The target was a PucR family transcriptional regulator from an Actinomycetales bacterium, possibly a single domain of the full protein. Its binding site comprised a strand and the helices and loops around it.

Target sequence: MTFEDLPKNFITLPITTPGLAPDLVDLFFRETDRAADSLLLIPAGEDGIVPRDVGPIVIGGVDWRCPDPERERTLRHLAQLGIPKAIVAFGSERWIAPHVLRRWRDTAATQFTAGGTEVVGVFVANMSEVVDISVGPIPVLRAA

Starting minibinder, 92 residues: MKKKLFYITKYQTSNPKILRALVEFLLDEALKENDIEEVRIKFRALDPKAKEEDIEELKKLRDEIKEKYKDKFKEFEDRGVKVSVIVVDEED

The predicted pose of the binder on its target:
């Protein structure tokens, strides 16, 4: 399913709506941002609605292999924004290595929980696909 | 030479407390880096079919950010780093 399949009123639906999160990631995570090695944060209130006053945030130029303190500091700052619920996505032109993705997912879970944010879903995206990596082992991601 | 970008794409927002905290943090982290070529802050409408009113709100926000952090932007410019704060009002 792509962002083109979203209903016209999608912004009024909770991000917890089954099947919605990957389509929101696909919509908001533009290809140029994915190619720039970016972190996407889609915020939502306690009701799961993306607020008009804090829309999606993309931070580009991320070094996925940065030292642990830098990764922790970046995600801690996002976790301190006071966002009740969030979708988190990592974007790149080529697939990020599974052990690197695991570190970013695990750090995001730790920092957001500490900051009081419920992480509704975690995704990874390349130029053509959005893949759910919320739980379990990181799957083997096929080259396109 | 490696190209390094720090940028923020922020969809539609008028919450200055959250925006200030995020932008200030990222600018301060970028100032610590020596190999940055460009710092870019992009504002984009939440709705892909944004109304003209939404775009004008983003332009006001752009101008506020340019003024508020002008001293940090000057530090980047003095180092030869390209700085831009833009509103994206079309498909790219």
């Amino acid at each position: 399913m792509t962002f083109e399949d979203l209903p016209k009123n999608f912004i009024t639906l909770p991000i917890t709506t089954p099947g919605l999160a990957p389509d929101l990631v696909d919509l908001f995570f533009r290809e140029t941002d994915r190619a720039a090695d970016s972190l996407l944060l889609i915020p939502a209130g306690e009701d799961g609605i993306v607020p008009r006053d804090v829309g999606p945030i993309v931070i580009g130029g991320v070094d996925w292999r940065c030292p642990d303190p830098e990764r922790e500091r970046t995600l801690r700052h996002l976790a301190q924004l006071g966002i009740p619920k969030a979708i988190v996505a990592f974007g790149s032109e080529r697939w990020i290595a599974p052990h690197v993705l695991r570190r970013w997912r695990d750090t995001a879970a730790t920092q957001f929980t500490a900051g009081g944010t419920e992480v509704v879903g975690v995704f990874v995206a390349n130029m053509s696909e959005v893949v759910d990596i919320s739980v379990g082992p990181i799957p083997v991601l096929r080259a396109a | 030479m490696k190209k390094k970008l720090f940028y923020i794409t922020k969809y539609q927002t008028s919450n200055p407390k959250i925006l200030r905290a995020l932008v200030e943090f990222l600018l301060d982290e970028a100032l610590k880096e020596n190999d940055i070529e460009e710092v870019r802050i992009k504002f984009r409408a939440l709705d892909p079919k944004a109304k003209e009113e939404d775009i004008e709100e983003l332009k006001k926000l752009r101008d506020e950010i340019k003024e508020k952090y002008k001293d940090k932007f000057k530090e980047f410019e003095d180092r030869g780093v390209k700085v831009s704060v833009i509103v994206v009002d079309e498909e790219d």

None of these binders was made or assayed, so all structures and outcomes are computed predictions.

In the starting model, the binder's first strand paired with the target backbone at V58 and G60, while its first helix lay against target I57, I59, R73, T74 and H77. Each step made a substitution in the reference, meaning the best design up to that point.

The first step, Y11F, removed the hydroxyl from a first-strand tyrosine that only grazed target G55 and P56. It left the design a weaker predicted binder and was dropped. The variant could not be placed reliably on the target. The hydroxyl may have helped to position the strand, though the starting contacts did not show how.

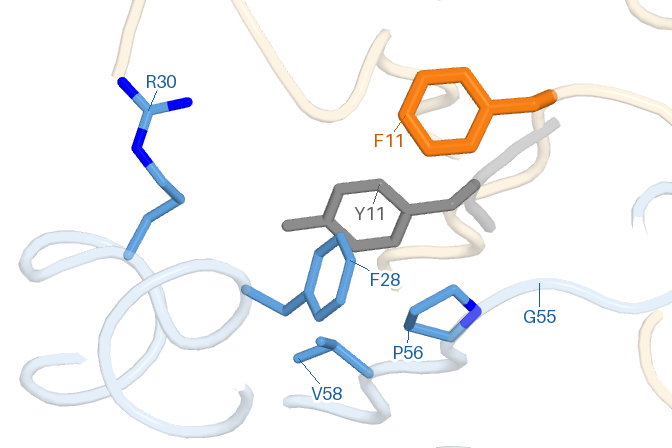
Y11F laid onto the earlier pose, with the old side chain in gray, the new one in orange, and target F28, R30, G55, P56 and V58 in blue. Throughout, dashed lines are the polar contacts of just the one model drawn; some don't hold up in repeat predictions, and the text doesn't count them.

R44W replaced an arginine on the binder's second strand that rested against target R30 despite their shared positive charge. With R44W, the binder was predicted to rank far below the reference, and arginine stayed. No dependable binding geometry emerged. Perhaps a flexible, polar side chain suited this charged patch better than a rigid indole, even at the price of some repulsion.

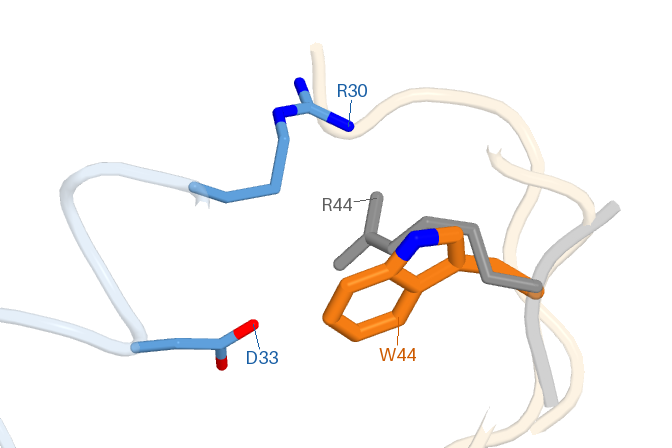
R44W laid onto the earlier pose, near target R30 and D33.

F25Y added a hydroxyl to a ring on the binder's first helix that lay against target R73, T74 and H77. Built from the reference, this variant was the weaker binder in the prediction and was set aside. Its placement was uncertain, but a plausible cost was the partial burial of a polar group without a hydrogen-bond partner.

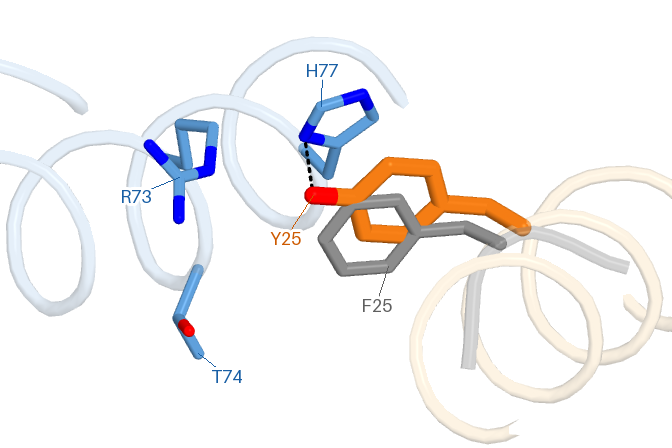
F25Y beside target R73, T74 and H77.

S14T added a methyl group to a binder loop serine in marginal contact with target D53. Once it was made, predicted recognition of the target improved, and the variant became the reference. Binder T14 and N15 both gained main-chain hydrogen bonds to the backbone of target D53, while binder L26 lost contact with target I59. Since the new bonds came from the backbone, the branched threonine probably helped by restricting the loop's shape.

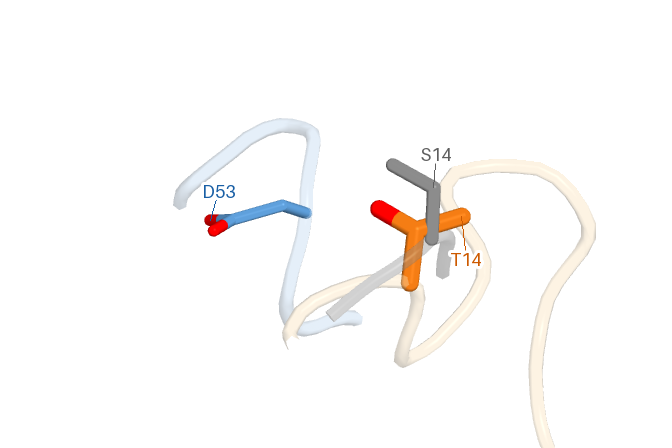
S14T next to target D53.

K10Q exchanged a first-strand lysine, which had no persistent contact with the target, for a neutral amide. Carrying K10Q, the binder was predicted to bind far better than the reference, and the substitution was kept alongside S14T. Q10 hydrogen-bonded to the backbone of target G55 and P56, and binder Q12 recovered a backbone bond to G55 seen in the starting model. The amide likely fastened this end of the strand pairing by satisfying exposed peptide groups.

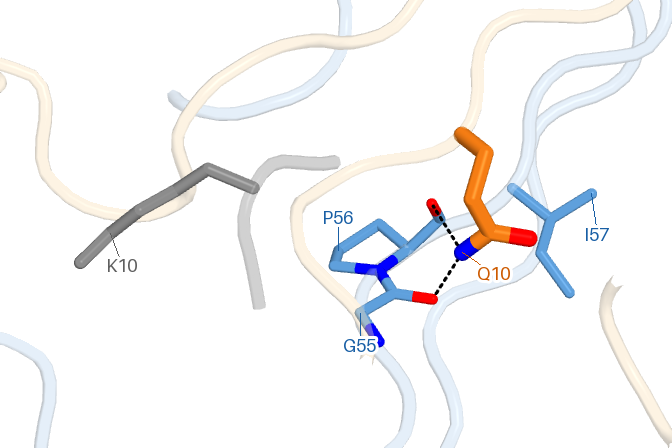
K10Q with target G55, P56 and I57, the old binder laid onto the new pose.

T9I altered the first-strand threonine that both paired with the backbone of target V58 and leaned on that residue. It left the design a much weaker predicted binder and was rejected. I9 kept those contacts, but binder T13 lost its hydrogen bond to target D53, and binder K42 its salt bridge to target D33. A larger, wholly nonpolar side chain may have disturbed the seating of the strand.

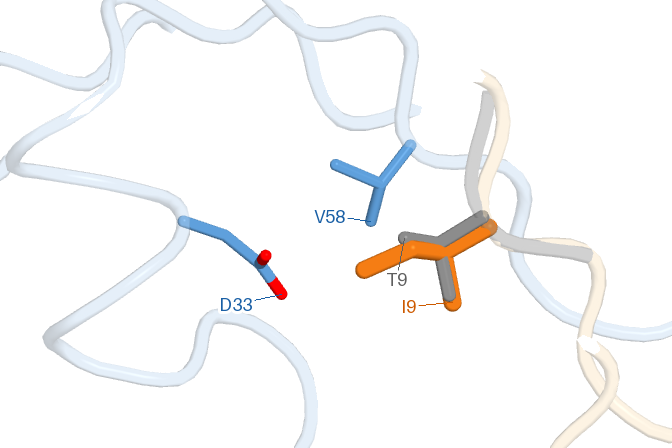
T9I with target D33 and V58.

I8S put a small polar residue in place of a first-strand isoleucine that only brushed target V58 and I59. With I8S, the binder's computed rank fell far below the reference, so isoleucine remained. Serine brushed the same residues, yet binder Q10 and Q12 lost their hydrogen bonds to target G55, as did binder T13 to target D53. Isoleucine favors strand structure and probably supported the geometry on which those bonds depended.

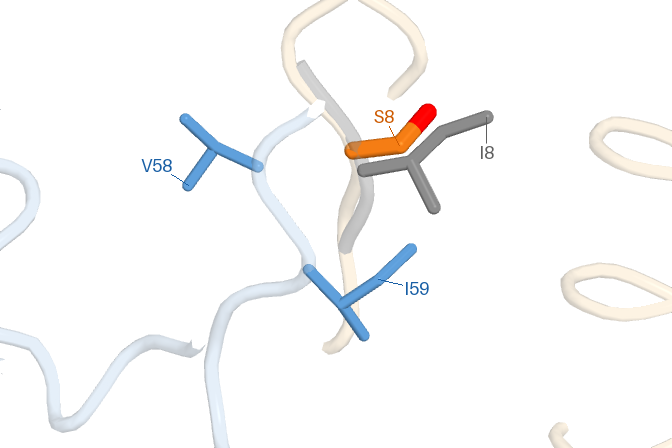
I8S alongside target V58 and I59.

E91D shortened an acidic residue in the binder's tail that had no lasting partner on the target. The resulting variant was modelled as neither a stronger nor a weaker binder, and was not adopted. D91 formed a salt bridge with target R30, while binder N15 no longer rested on target D53. An ion pair on a presumably mobile, solvated tail may have been worth little.

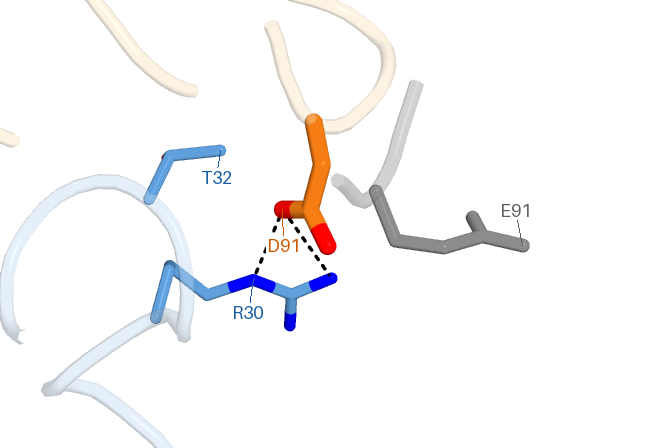
E91D near target R30 and T32, the old binder laid onto the new pose.

L46F enlarged a binder loop leucine that, in the reference, sat against target F28. With the ring in place, predicted recognition continued essentially unaltered, and the reference stood. F46 reached target I11, V50 and P56 as well as F28, and binder T9 gained a hydrogen bond to target D33. This hydrophobic patch apparently had room for a ring, but the contacts did not explain the lack of benefit.

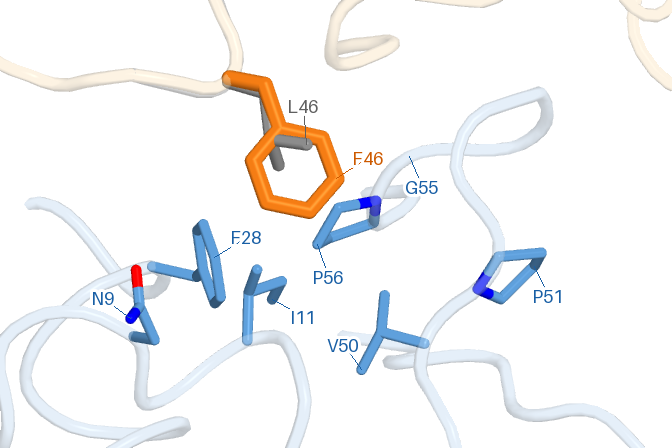
L46F among target I11, F28, V50 and P56.

L46I replaced the same leucine, next to target F28, with an isomer branched closer to the backbone. Carrying it, the binder was expected to bind much like the reference, which kept its leucine. I46 touched target I11, F28 and P56. Together with L46F, this suggested that the patch accepted hydrophobic side chains of several shapes.

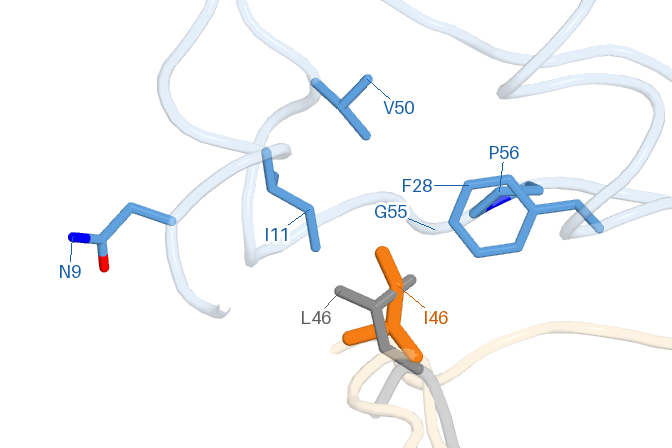
L46I with target I11, F28 and P56 nearby.

E29L removed the charge from a glutamate on the binder's first helix that lay along target R73 and formed a salt bridge with it. The substitution left a far weaker binder in the model and was discarded. L29 found no stable target contact, and new packing by binder F6 on target G61 and binder I8 on target I59 did not compensate. The salt bridge likely anchored this part of the helix.

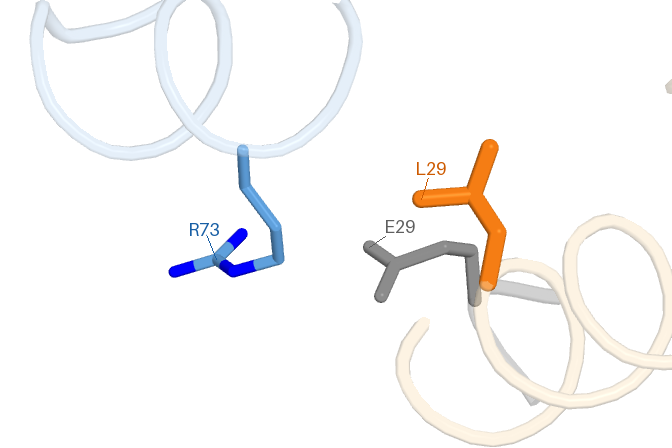
E29L opposite target R73.

F25W enlarged the first-helix ring, which by then rested on target I59, T74 and H77. With F25W, the binder was predicted to rank alongside the reference, and phenylalanine was retained. W25 kept the same partners. Binder T9 gained a hydrogen bond to target D33, and binder E29 lost its packing against target R73. Tolerance of the larger indole suggested that tyrosine's difficulty had come from its hydroxyl more than its size.

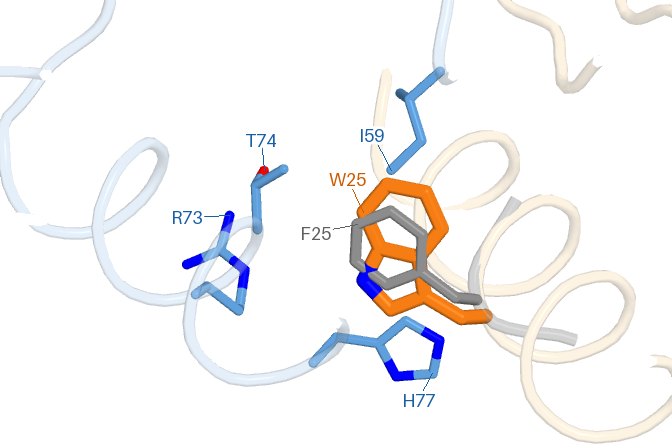
F25W with target I59, R73, T74 and H77.

T13I replaced a binder loop threonine that hydrogen-bonded to the backbone of target D53. Built from the reference, the variant had about the same computed strength toward the target and was not carried forward. I13 settled against target V54, G55 and I57. Binder Y11 gained a backbone bond to target G55 as binder Q10 and Q12 lost their bonds to it, and packing shifted elsewhere. The new contacts seemed roughly to repay those lost.

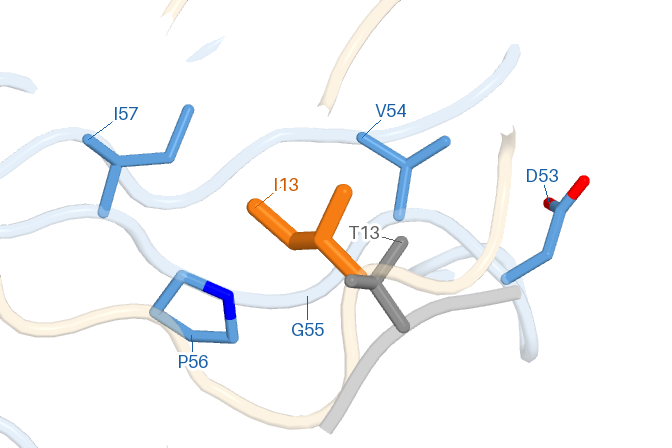
T13I beside target D53, V54, G55, P56 and I57.

Q10R put a positive charge back on the binder's first strand, where glutamine bonded to the backbone of target G55 and P56. When it was made, predicted recognition deteriorated sharply, so glutamine stayed. R10 only skimmed target F28, R30, G55 and P56. The binder shifted, and its Y7 lost hydrogen bonds to target D33, S38 and G60. Lysine had also fared much worse than glutamine, suggesting that long cationic side chains fitted poorly here, perhaps because target R30 was close.

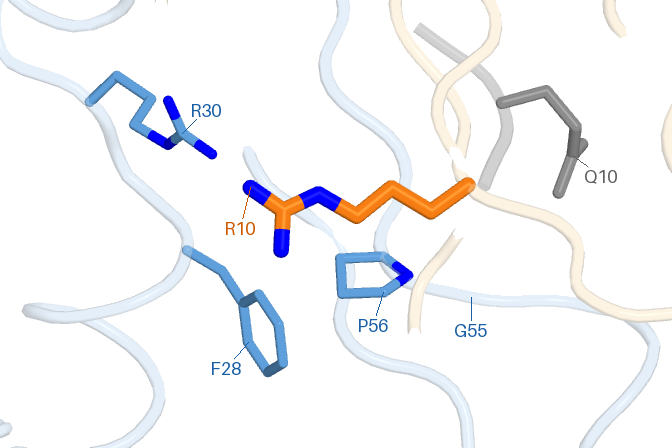
Q10R with target F28, R30, G55 and P56, the old binder laid onto the new pose.

T9F introduced an aromatic ring at the first-strand threonine paired with target V58. Carrying T9F, the binder was computed to bind far worse than the reference, and the substitution was dropped. F9 lost the backbone bond and scarcely reached V58. Binder Y7, Q10 and F25 also lost contacts with target A36, G55 and I59, respectively. As with isoleucine, either added bulk or the missing hydroxyl could have been responsible.

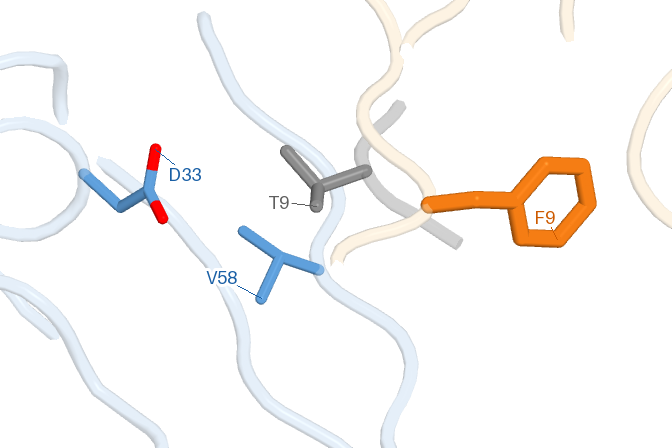
T9F near target D33 and V58.

L22I changed the branching of a first-helix leucine that nestled against target I57 and L81. It left an about equally good predicted binder, and the reference was unchanged. I22 held both contacts. Binder T13 moved its hydrogen bond from target D53 to G55 and met target V54, while binder T9 gained a bond to target D33. Either isomer seemed able to cover this hydrophobic surface.

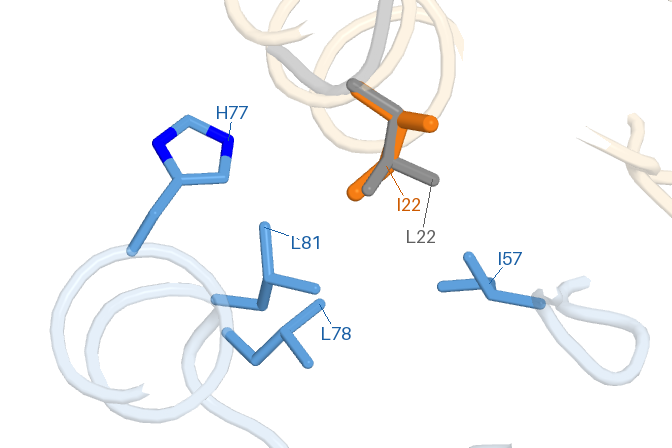
L22I among target I57, H77, L78 and L81.

The best design overall was S14T+K10Q, which had a confidently modelled interface and ranked far above the start as a predicted binder.

Final sequence: MKKKLFYITQYQTTNPKILRALVEFLLDEALKENDIEEVRIKFRALDPKAKEEDIEELKKLRDEIKEKYKDKFKEFEDRGVKVSVIVVDEED

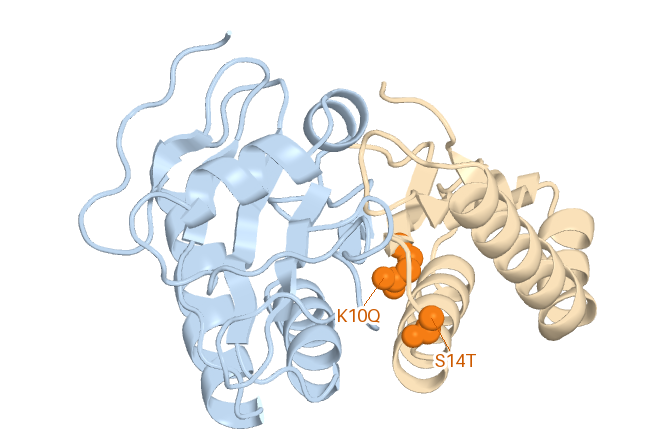
The final complex, with the target in pale blue, the binder in pale orange, and the side chains changed by S14T+K10Q as orange spheres.

The predictions favored a binder that followed the target backbone from D53 to G60. In the final model, binder Y7, T9, Y11 and Q12 paired with target G60, V58, P56 and G55, respectively, and binder T14 and N15 extended the pairing to D53. The preferred side chains along this stretch were a neutral amide at 10, threonine at 9 and 14, isoleucine at 8, and tyrosine at 11, which in that model also hydrogen-bonded to the backbone of target F28. On the binder's first helix, the predictions favored an acid at 29 facing target R73, phenylalanine or tryptophan at 25, and leucine or isoleucine at 22. Binder position 46 accepted each hydrophobic residue tried.

The models disfavored a positive charge at binder position 10, larger nonpolar residues at 9, serine at 8, phenylalanine at 11, tyrosine at 25, leucine at 29 and tryptophan at 44. Extra loop packing and a new salt bridge from the tail made little difference. The predicted gains came with added hydrogen bonds to the target backbone between D53 and P56.